Q: An aspartate on one of the target's helices sits among hydrogen-bonding side chains from the binder. What are these two proteins?

A: The target is a DnaD domain-containing protein from Bacillota, and the binder is a nanobody. All structures and binding effects here are computed estimates that would need confirming by experiment.

Q: I have these sequences, each numbered sequentially rather than by an antibody scheme.

Target: MAKKDPWNEPWFNQVAWLFAHLEDLHLDAREALIALLILDANAHNLPISPEVFAAKAKISEEEVDTIFNILSSRGYLKIDVVQGKVCFLMDGLMKNANPSGVSLSKSIISDFEEEFGRDLSVFEMQKILDLCETFGERQVVCALNEAVVYDKKSLNYIENVLVSWRNKGLSTEELESGKR

Starting binder: EVQLVESGGGLVEAGGSLRLSCVASGLTSGIFSYAWFRQVPGQEREFVSHINLLMDLTYYADSVKGRFTISRDNAKNAMYLQMNELKPDDTAVYYCAANKPYGVNYDDPSQYDFWGQGTQVTVSS

In silico complex, binder last:
């Protein structure tokens, strides 16, 4: 099936995503900071400035260049020419994230535990599984992401979001593209 | 698309100097690195020098450090290699290359996107 990558959707918070998935990526602290600085510059349509990044990270420009090479070699960063302009593409972060060996169902449970900051009860896990059966796992992931954005981390809120979306007749593809 | 044209090669006596030029045309606003490689017939291309335009950093093969200097002129879309204290061992065809992808070694000729046709440098004893 064709999968829509949400990375470039206008509603997608790339910085929040990176913070939420640091353990799924091969990044040390300096590498993560430089990745965040790239994401921030891209979000504001600012040119990438190795001098500014070096100053903010308190490292040399040579170390910034080394980190760009590291991020590129790991598939996280692609420096490419688009319409005659050098662009720092970071969608490779999501494409090459490696969740720690959990099944798809275990991955969604883990995502909920991570965002809620605690283990889920058996009843809570069953509720999430019931939501996935009713609305589809992809829509439940979208609803979790929405709850994270608005800091409304409850299963009742997430269920209400899913019901609201169904009442509006929104398809999975529309929800992944950012329609609300 | 980028096209690269080298010039400035020729015959020079050992100890002499030459300055190679590489002029870029086409989508030159997308160039973020240049390199020089050289090749003796029957041998693989050998790394000489690299300039990273994003970081303004230069790199050299050990055999040419202190004798060769890579530089650029943005107004002319040109890159230069100043070669001093030339030795017979520097005799080769010199190639200009552009745009090394990040994440790969700058001294690997297979990694560069664009290449010129080369200019002959001959250093006599």
């Amino acid at each position: 099936m064709a999968k829509k990558d949400p990375w470039n959707e206008p509603w997608f918070n790339q910085v929040a995503w990176l913070f939420a998935h640091l353990e799924d990526l091969h990044l040390d602290a300096r590498e993560a900071l430089i990745a965040l600085l790239i994401l921030d510059a891209n979000a504001h349509n600012l040119p990438i400035s190795p001098e500014v990044f070096a100053a903010k990270a308190k490292i040399s420009e040579e170390e910034v260049d080394t980190i760009f090479n590291i991020l590129s070699s790991r598939g996280y960063l692609k420096i490419d020419v688009v319409q005659g302009k050098v662009c720092f593409l970071m969608d490779g972060l999501m494409k090459n994230a490696n969740p720690s060996g959990v099944s798809l169902s275990k991955s969604i449970i883990s995502d909920f535990e991570e965002e809620f900051g605690r283990d889920l009860s058996v009843f809570e896990m069953q509720k999430i599984l019931d939501l996935c059966e009713t609305f589809g796992e992809r829509q439940v992931v979208c609803a979790l992401n929405e709850a994270v954005v608005y800091d409304k981390k409850s299963l009742n809120y997430i269920e209400n979001v899913l019901v609201s979306w169904r009442n509006k007749g929104l398809s999975t593809e529309e929800l992944e593209s950012g329609k609300r | 698309e980028v096209q690269l044209v080298e010039s400035g090669g020729g015959l020079v006596e050992a100890g002499g100097s030459l300055r190679l030029s590489c002029v870029a045309s086409g989508l030159t606003s997308g160039i973020f690195s240049y390199a020089w490689f050289r090749q003796v017939p029957g041998q693989e291309r050998e790394f000489v020098s690299h300039i990273n335009l994003l970081m303004d950093l230069t790199y050299y093969a050990d055999s040419v450090k202190g004798r060769f200097t890579i530089s650029r002129d943005n107004a002319k879309n040109a890159m230069y290699l100043q070669m001093n204290e030339l030795k017979p061992d520097d005799t080769a065809v010199y190639y200009c290359a552009a745009n090394k992808p990040y994440g790969v070694n700058y001294d690997d000729p297979s990694q560069y996107d664009f290449w010129g046709q080369g200019t002959q440098v001959t250093v006599s004893s």

Where does the aspartate fit in?

A: It is the target's Asp65, hydrogen-bonded by the binder's Asn52 and Tyr59 in CDR2 and Tyr102 in CDR3. Nearby lie the target's polar Asn69 and nonpolar Phe68 and Ile79. Each design is compared with the baseline, the best one so far.

Q: Does a design with F32L, L54N and Y102R hold the target more tightly?

A: Seemingly not; its predicted grip loosens greatly, and no reliable pose emerges. Phe32 in CDR1 rests on the target's Val86, Leu54 in CDR2 grazes Pro50 and Phe88, and Tyr102 lies against Asp65, Phe68, Asn69 and Ile79. Losing both rings may cost nonpolar contact, though no replacement is isolated.

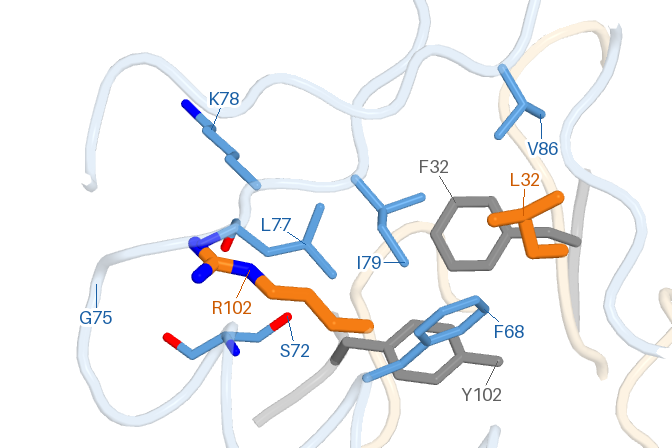
Y102R and F32L laid onto the baseline pose near the target's Phe68, Ile79 and Val86, with old side chains gray, new ones orange and target residues blue. Throughout, dashed lines are the polar contacts of just the one model drawn; a bond that most other predictions lack is treated as absent in the text.

Q: How do Y59R, Y102Q and V104I change binding?

A: They erode predicted binding severely, leaving the pose uncertain. Both tyrosines that bond to the target's Asp65 are gone, while Val104 in CDR3 only brushes Asn69. Glutamine can hydrogen-bond but lacks a broad ring, which may matter.

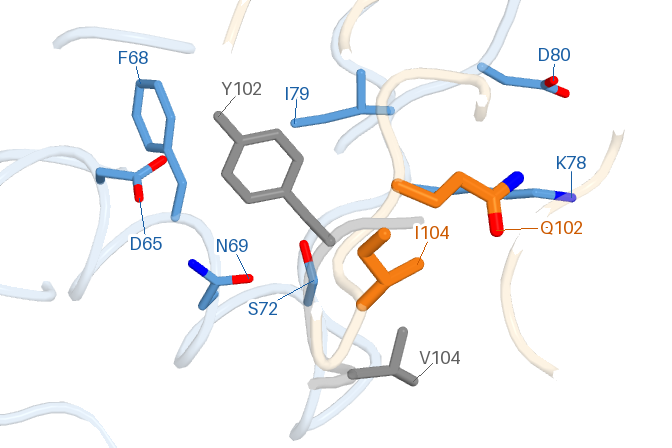
Y102Q and V104I laid onto the baseline pose near the target's Asp65, Phe68 and Asn69.

Q: Does L57I bind more tightly than the baseline?

A: No, predicted binding is weaker, with no dependable pose. Leu57 in CDR2 leans on the target's Asp65. Isoleucine branches closer to the backbone and may fit less well in these surroundings.

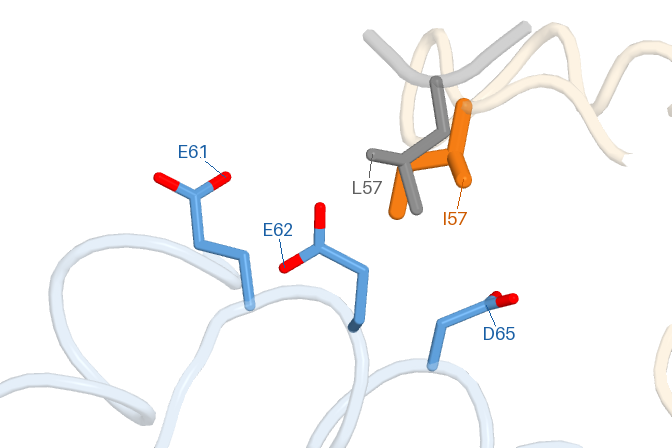
L57I beside the target's Glu61, Glu62 and Asp65.

Q: What would you anticipate from S29M with L54F?

A: A decline in predicted binding, and the placement becomes unclear. Ser29 in CDR1 hydrogen-bonds to the backbone of the target's Gly84, which methionine's side chain cannot mimic. Phenylalanine also adds bulk where Leu54 skims Pro50 and Phe88. Either could be responsible.

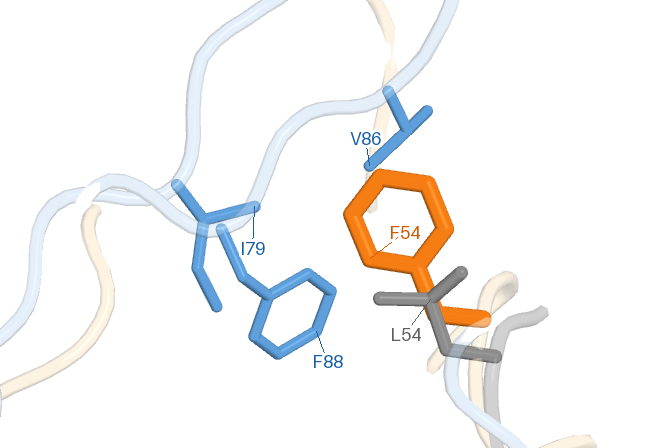
L54F near the target's Ile79, Val86 and Phe88.

Q: Would L57F destabilise the complex?

A: Yes, the prediction is much less favorable and gives no trustworthy pose. A rigid ring may be too bulky where Leu57 meets the target's Asp65.

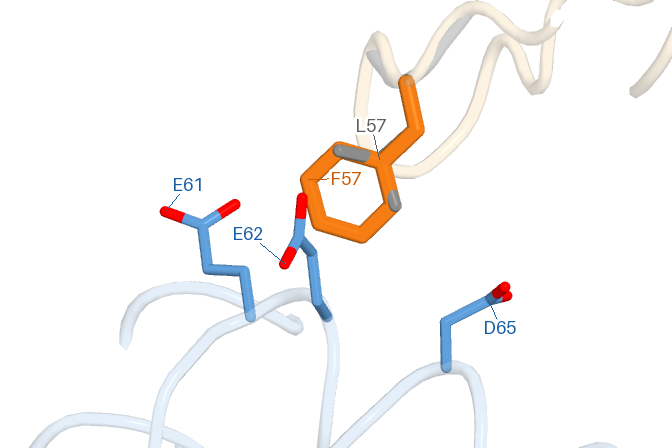
L57F laid onto the baseline pose beside the target's Glu61, Glu62 and Asp65.

Q: Can L54Y with Y102F be regarded as beneficial?

A: No, the pair is predicted to be highly detrimental, and the pose is unresolved. Phenylalanine keeps Tyr102's ring but lacks the hydroxyl for bonding to the target's Asp65. The larger side chain at binder position 54 could also contribute.

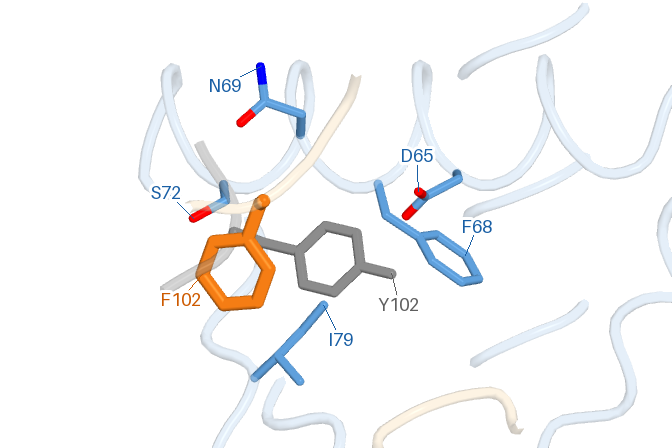
Y102F among the target's Asp65, Phe68, Asn69 and Ile79.

Q: Does M55F hold the target more tightly?

A: Seemingly yes; predicted binding improves, and this becomes the baseline. Met55 in CDR2 touches the target's Pro50, Glu61, Val64 and Asp65. Phe55 keeps Pro50 and reaches Phe68 and Phe88, a nonpolar patch that plausibly suits an aromatic ring. The pose shifts, bringing the binder's Tyr59 against Glu62 and letting its Lys100 hydrogen-bond to Asn69.

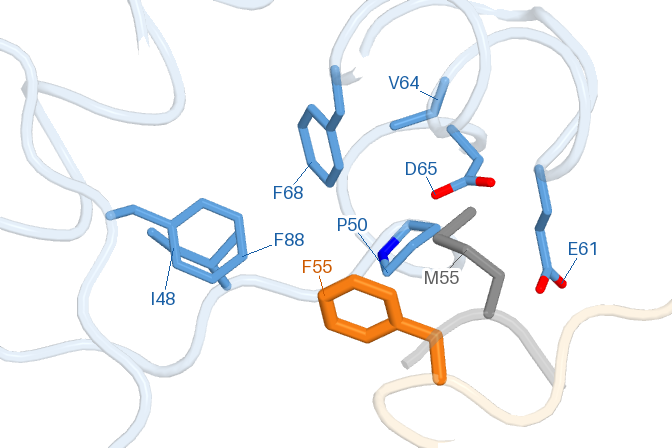
M55F among the target's Pro50, Phe68 and Phe88.

Q: What do F55Y and T58P do to binding?

A: They sharply erode it in the prediction, and no credible pose remains. Tyrosine brings a hydroxyl to Phe55's nonpolar patch. Proline replaces Thr58, which hardly reaches the target's Glu62, and may strain the CDR2 backbone. The effects cannot be separated.

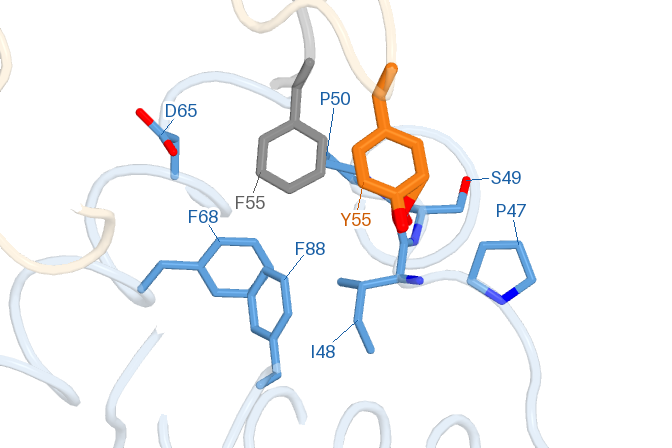
F55Y near the target's Ile48, Pro50, Phe68 and Phe88.

Q: Do Y59N, P101Y and Y102F give tighter binding than the baseline?

A: No, it is predicted to be far weaker, with the pose in doubt. Again both tyrosine hydroxyls serving the target's Asp65 disappear, and asparagine may be too short to replace Tyr59 against Glu62. Pro101 only grazes Asn69, but its ring may help shape CDR3.

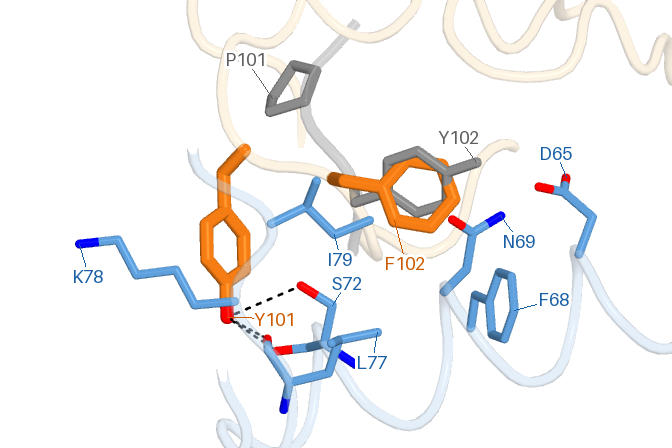
Y102F and P101Y near the target's Asp65, Phe68, Asn69 and Ile79.

Q: What would you anticipate from L57I, Y59R and V104Y?

A: A large predicted improvement, and all three enter the baseline. Where Tyr59 touches the target's Glu62 and bonds to Asp65, Arg59 forms salt bridges with both and hydrogen-bonds to Thr66 and the Glu62 backbone. A long, positive side chain suits this acidic helix face.

Tyr104 gains a backbone hydrogen bond to Asn69, while the binder's Lys100 loses its bond there and Pro101 meets Ile79. Ile57 keeps Glu61 and Asp65 but leaves Pro50. Arg59 is an appealing explanation, though it is not isolated. Both L57I and Y59R appear in earlier, poorer designs, so context seems to matter.

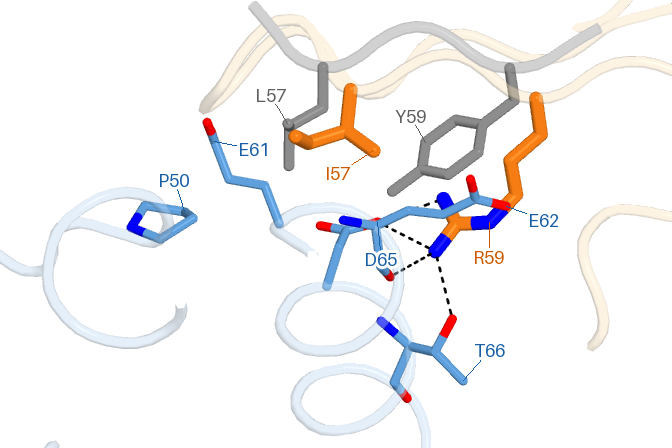
Y59R and L57I beside the target's Glu61, Glu62, Asp65 and Thr66.

Q: Would Y102E destabilise the complex?

A: Yes, the model suggests a large loss. Tyr102's contacts with the target's Asp65, Phe68, Asn69 and Ile79 give way to just a backbone hydrogen bond with Ile79. The pose shifts, and the binder's Asn52 releases Asp65, although Tyr104 picks it up. Glutamate lacks the ring and may be repelled by the aspartate.

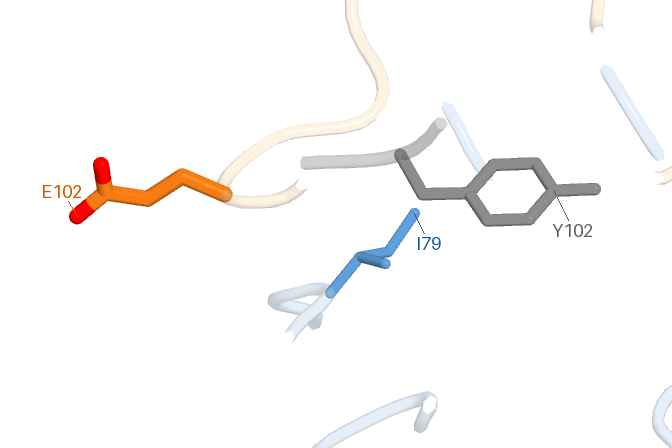
Y102E near the target's Ile79, with the old binder laid onto the new pose.

Q: Are I31L and N52S beneficial together?

A: No, they are predicted to be detrimental. Position 31 in CDR1 makes no lasting contact either way, and Ser52 keeps the bond to the target's Asp65. However, the pose shifts: the binder's Phe55 leaves Phe88 and Phe32 leaves Val81, while Leu54 trades Val86 for Phe68 and Phe88. The shorter serine may need a different approach to make the same bond.

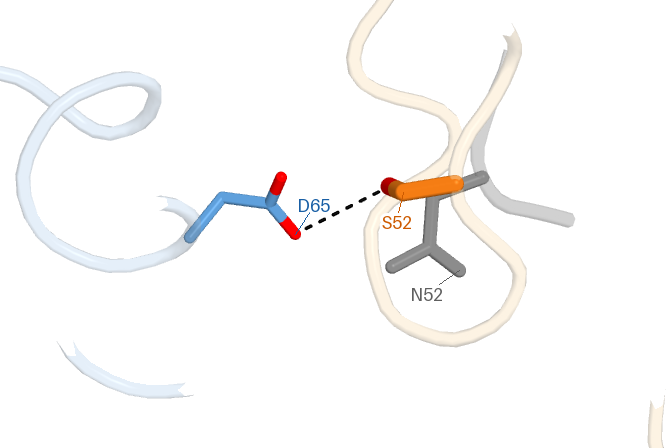
N52S beside the target's Asp65.

Q: Does G103S hold the target more tightly?

A: Seemingly not; the predicted grip is far looser. Gly103 in CDR3 bonds through its backbone to the target's Asn69, which Ser103 scarcely reaches. The binder's Pro101 also comes away from Ile79. The loop may need a backbone shape that glycine adopts most easily.

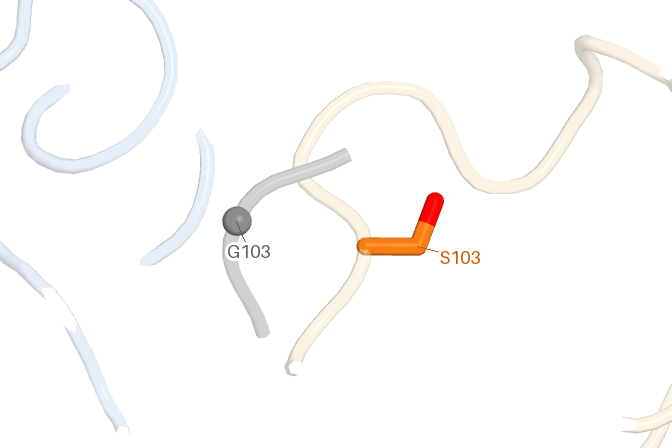
G103S, with the old binder laid onto the new pose and no target residue close enough to draw.

Q: How do D56G, P101R and Y106R change binding?

A: They erode predicted binding heavily. Position 56 in CDR2 stays off the target, and Arg101 loses proline's contact with Ile79. Unlike Tyr106, Arg106 in CDR3 engages the target, forming a salt bridge with Asp65 and touching Thr66 and Asn69. Yet the binder's Arg59 loses some of its hold on Glu62 and Asp65, and Phe55 leaves Ile48. The arginines may compete, or the loops may become too flexible.

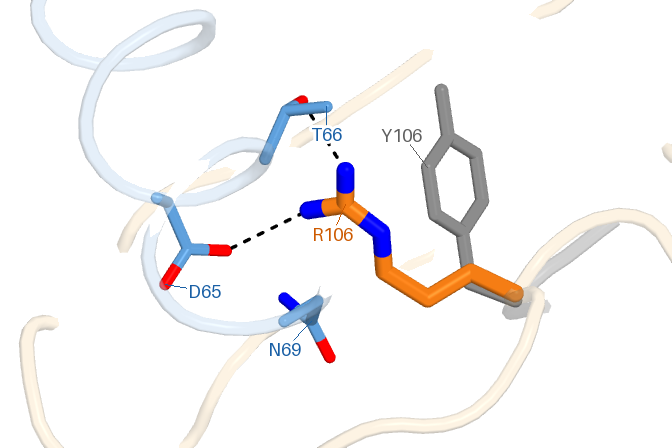
Y106R beside the target's Asp65, Thr66 and Asn69, with the old binder laid onto the new pose.

Q: Does P101Y with Y102H bind more tightly than the baseline?

A: No, predicted binding is much weaker. Tyr101 still touches the target's Ile79, but His102 keeps none of Tyr102's contacts. The pose shifts, and the binder's Tyr104 loses its bond to Asn69. Histidine is probably too short and polar to span the same surface.

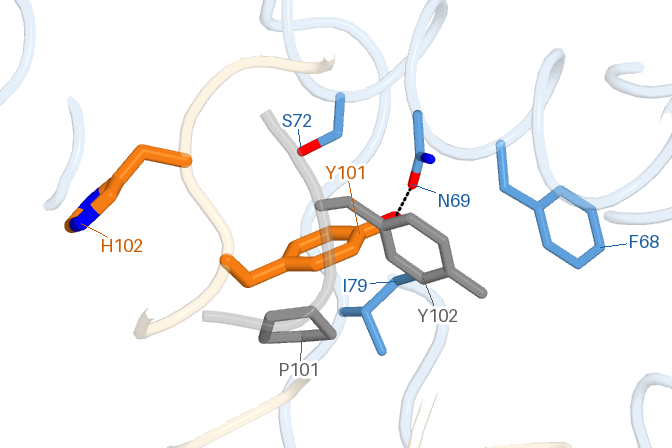
Y102H and P101Y near the target's Phe68, Asn69 and Ile79, with the old binder laid onto the new pose.

Q: What would you anticipate from I31L with Y34M?

A: A predicted improvement, so both CDR1 replacements join the baseline. Unlike Ile31, Leu31 settles against the target's Val81 and Val86, a natural nonpolar match, while the binder's Phe32 gives up Val81. Ile57 moves from Glu61 to Pro50, and Pro101 leaves Ile79. Position 34 has no stable contact before or after, but it may help position the loop, since Leu31 does not reach these valines when paired with N52S.

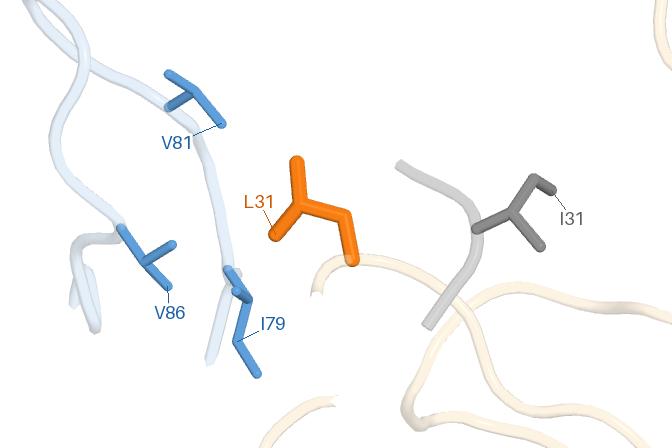
I31L near the target's Ile79, Val81 and Val86, with the old binder laid onto the new pose.

Q: Would N52Y with F55H destabilise the complex?

A: Yes, severely in the prediction, and no convincing pose is found. Tyrosine may crowd the spot where Asn52 bonds to the target's Asp65. Histidine puts a polar ring where Phe55 nestles among Ile48, Pro50, Phe68 and Phe88.

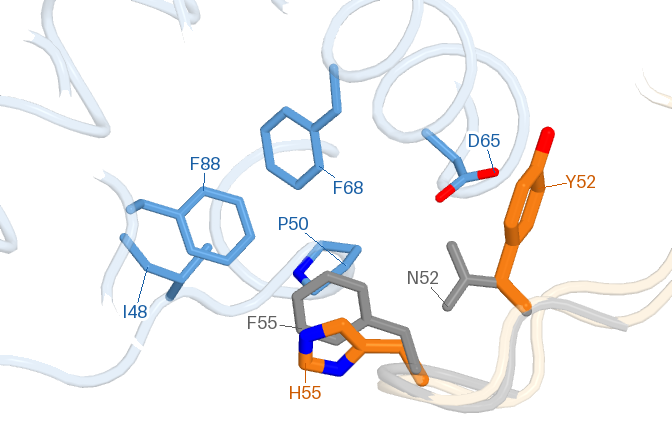
F55H and N52Y laid onto the baseline pose near the target's Pro50, Asp65, Phe68 and Phe88.

Q: Can L31I, N52S and Y102F be regarded as beneficial?

A: No, they are predicted to be strongly detrimental. Ile31 loses the target's Val81 and Val86, while Ser52 still bonds to Asp65. Phe102 keeps Phe68, Asn69 and Ile79 and gains a backbone bond to Ser72, but loses Asp65. As the pose shifts, the binder's Phe55 leaves Phe88 and Tyr104 releases Asn69. The missing hydroxyl may be only part of the cause.

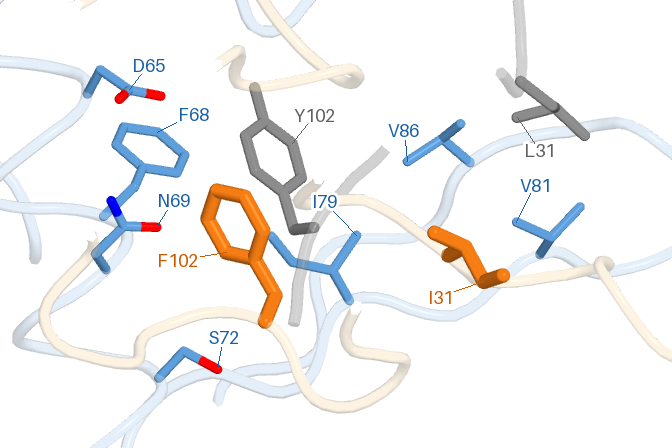
Y102F and L31I near the target's Asp65, Phe68, Ile79, Val81 and Val86.

Q: Which design is best overall?

A: The one carrying I31L, Y34M, M55F, L57I, Y59R and V104Y. It is predicted to bind far better than the start, with a confidently modelled interface.

Final binder: EVQLVESGGGLVEAGGSLRLSCVASGLTSGLFSMAWFRQVPGQEREFVSHINLLFDITRYADSVKGRFTISRDNAKNAMYLQMNELKPDDTAVYYCAANKPYGYNYDDPSQYDFWGQGTQVTVSS

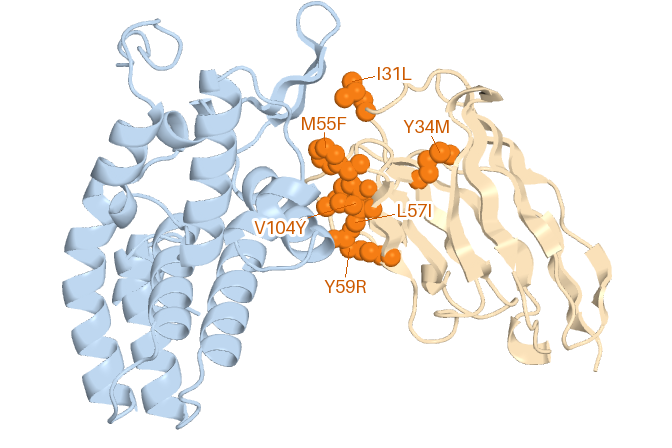
The final complex, with the target pale blue, the binder pale orange and side chains that differ from the start as orange spheres.

Q: What does this target want from a binder?

A: The predictions favor hydrogen-bond donors and a well-placed positive charge along its acidic helix. The binder's Asn52, Tyr102 and Tyr106 bond to Asp65, and Arg59 bridges Glu62 and Asp65. The backbones of Gly103 and Tyr104 hold Asn69.

Alongside, they favor nonpolar side chains: Phe55 in the Ile48, Pro50, Phe68 and Phe88 patch, Leu31 on Val81 and Val86, Leu54 on Val86 and Phe88, and an aliphatic residue at 57 beside Pro50.

They argue against replacing Tyr102, which offers both a ring and a hydroxyl, or Gly103, and against a bulky ring at 57. Polar rings at 55, substitutes for Asn52 and an extra arginine at 106 also look unfavorable, though these appear only alongside other replacements.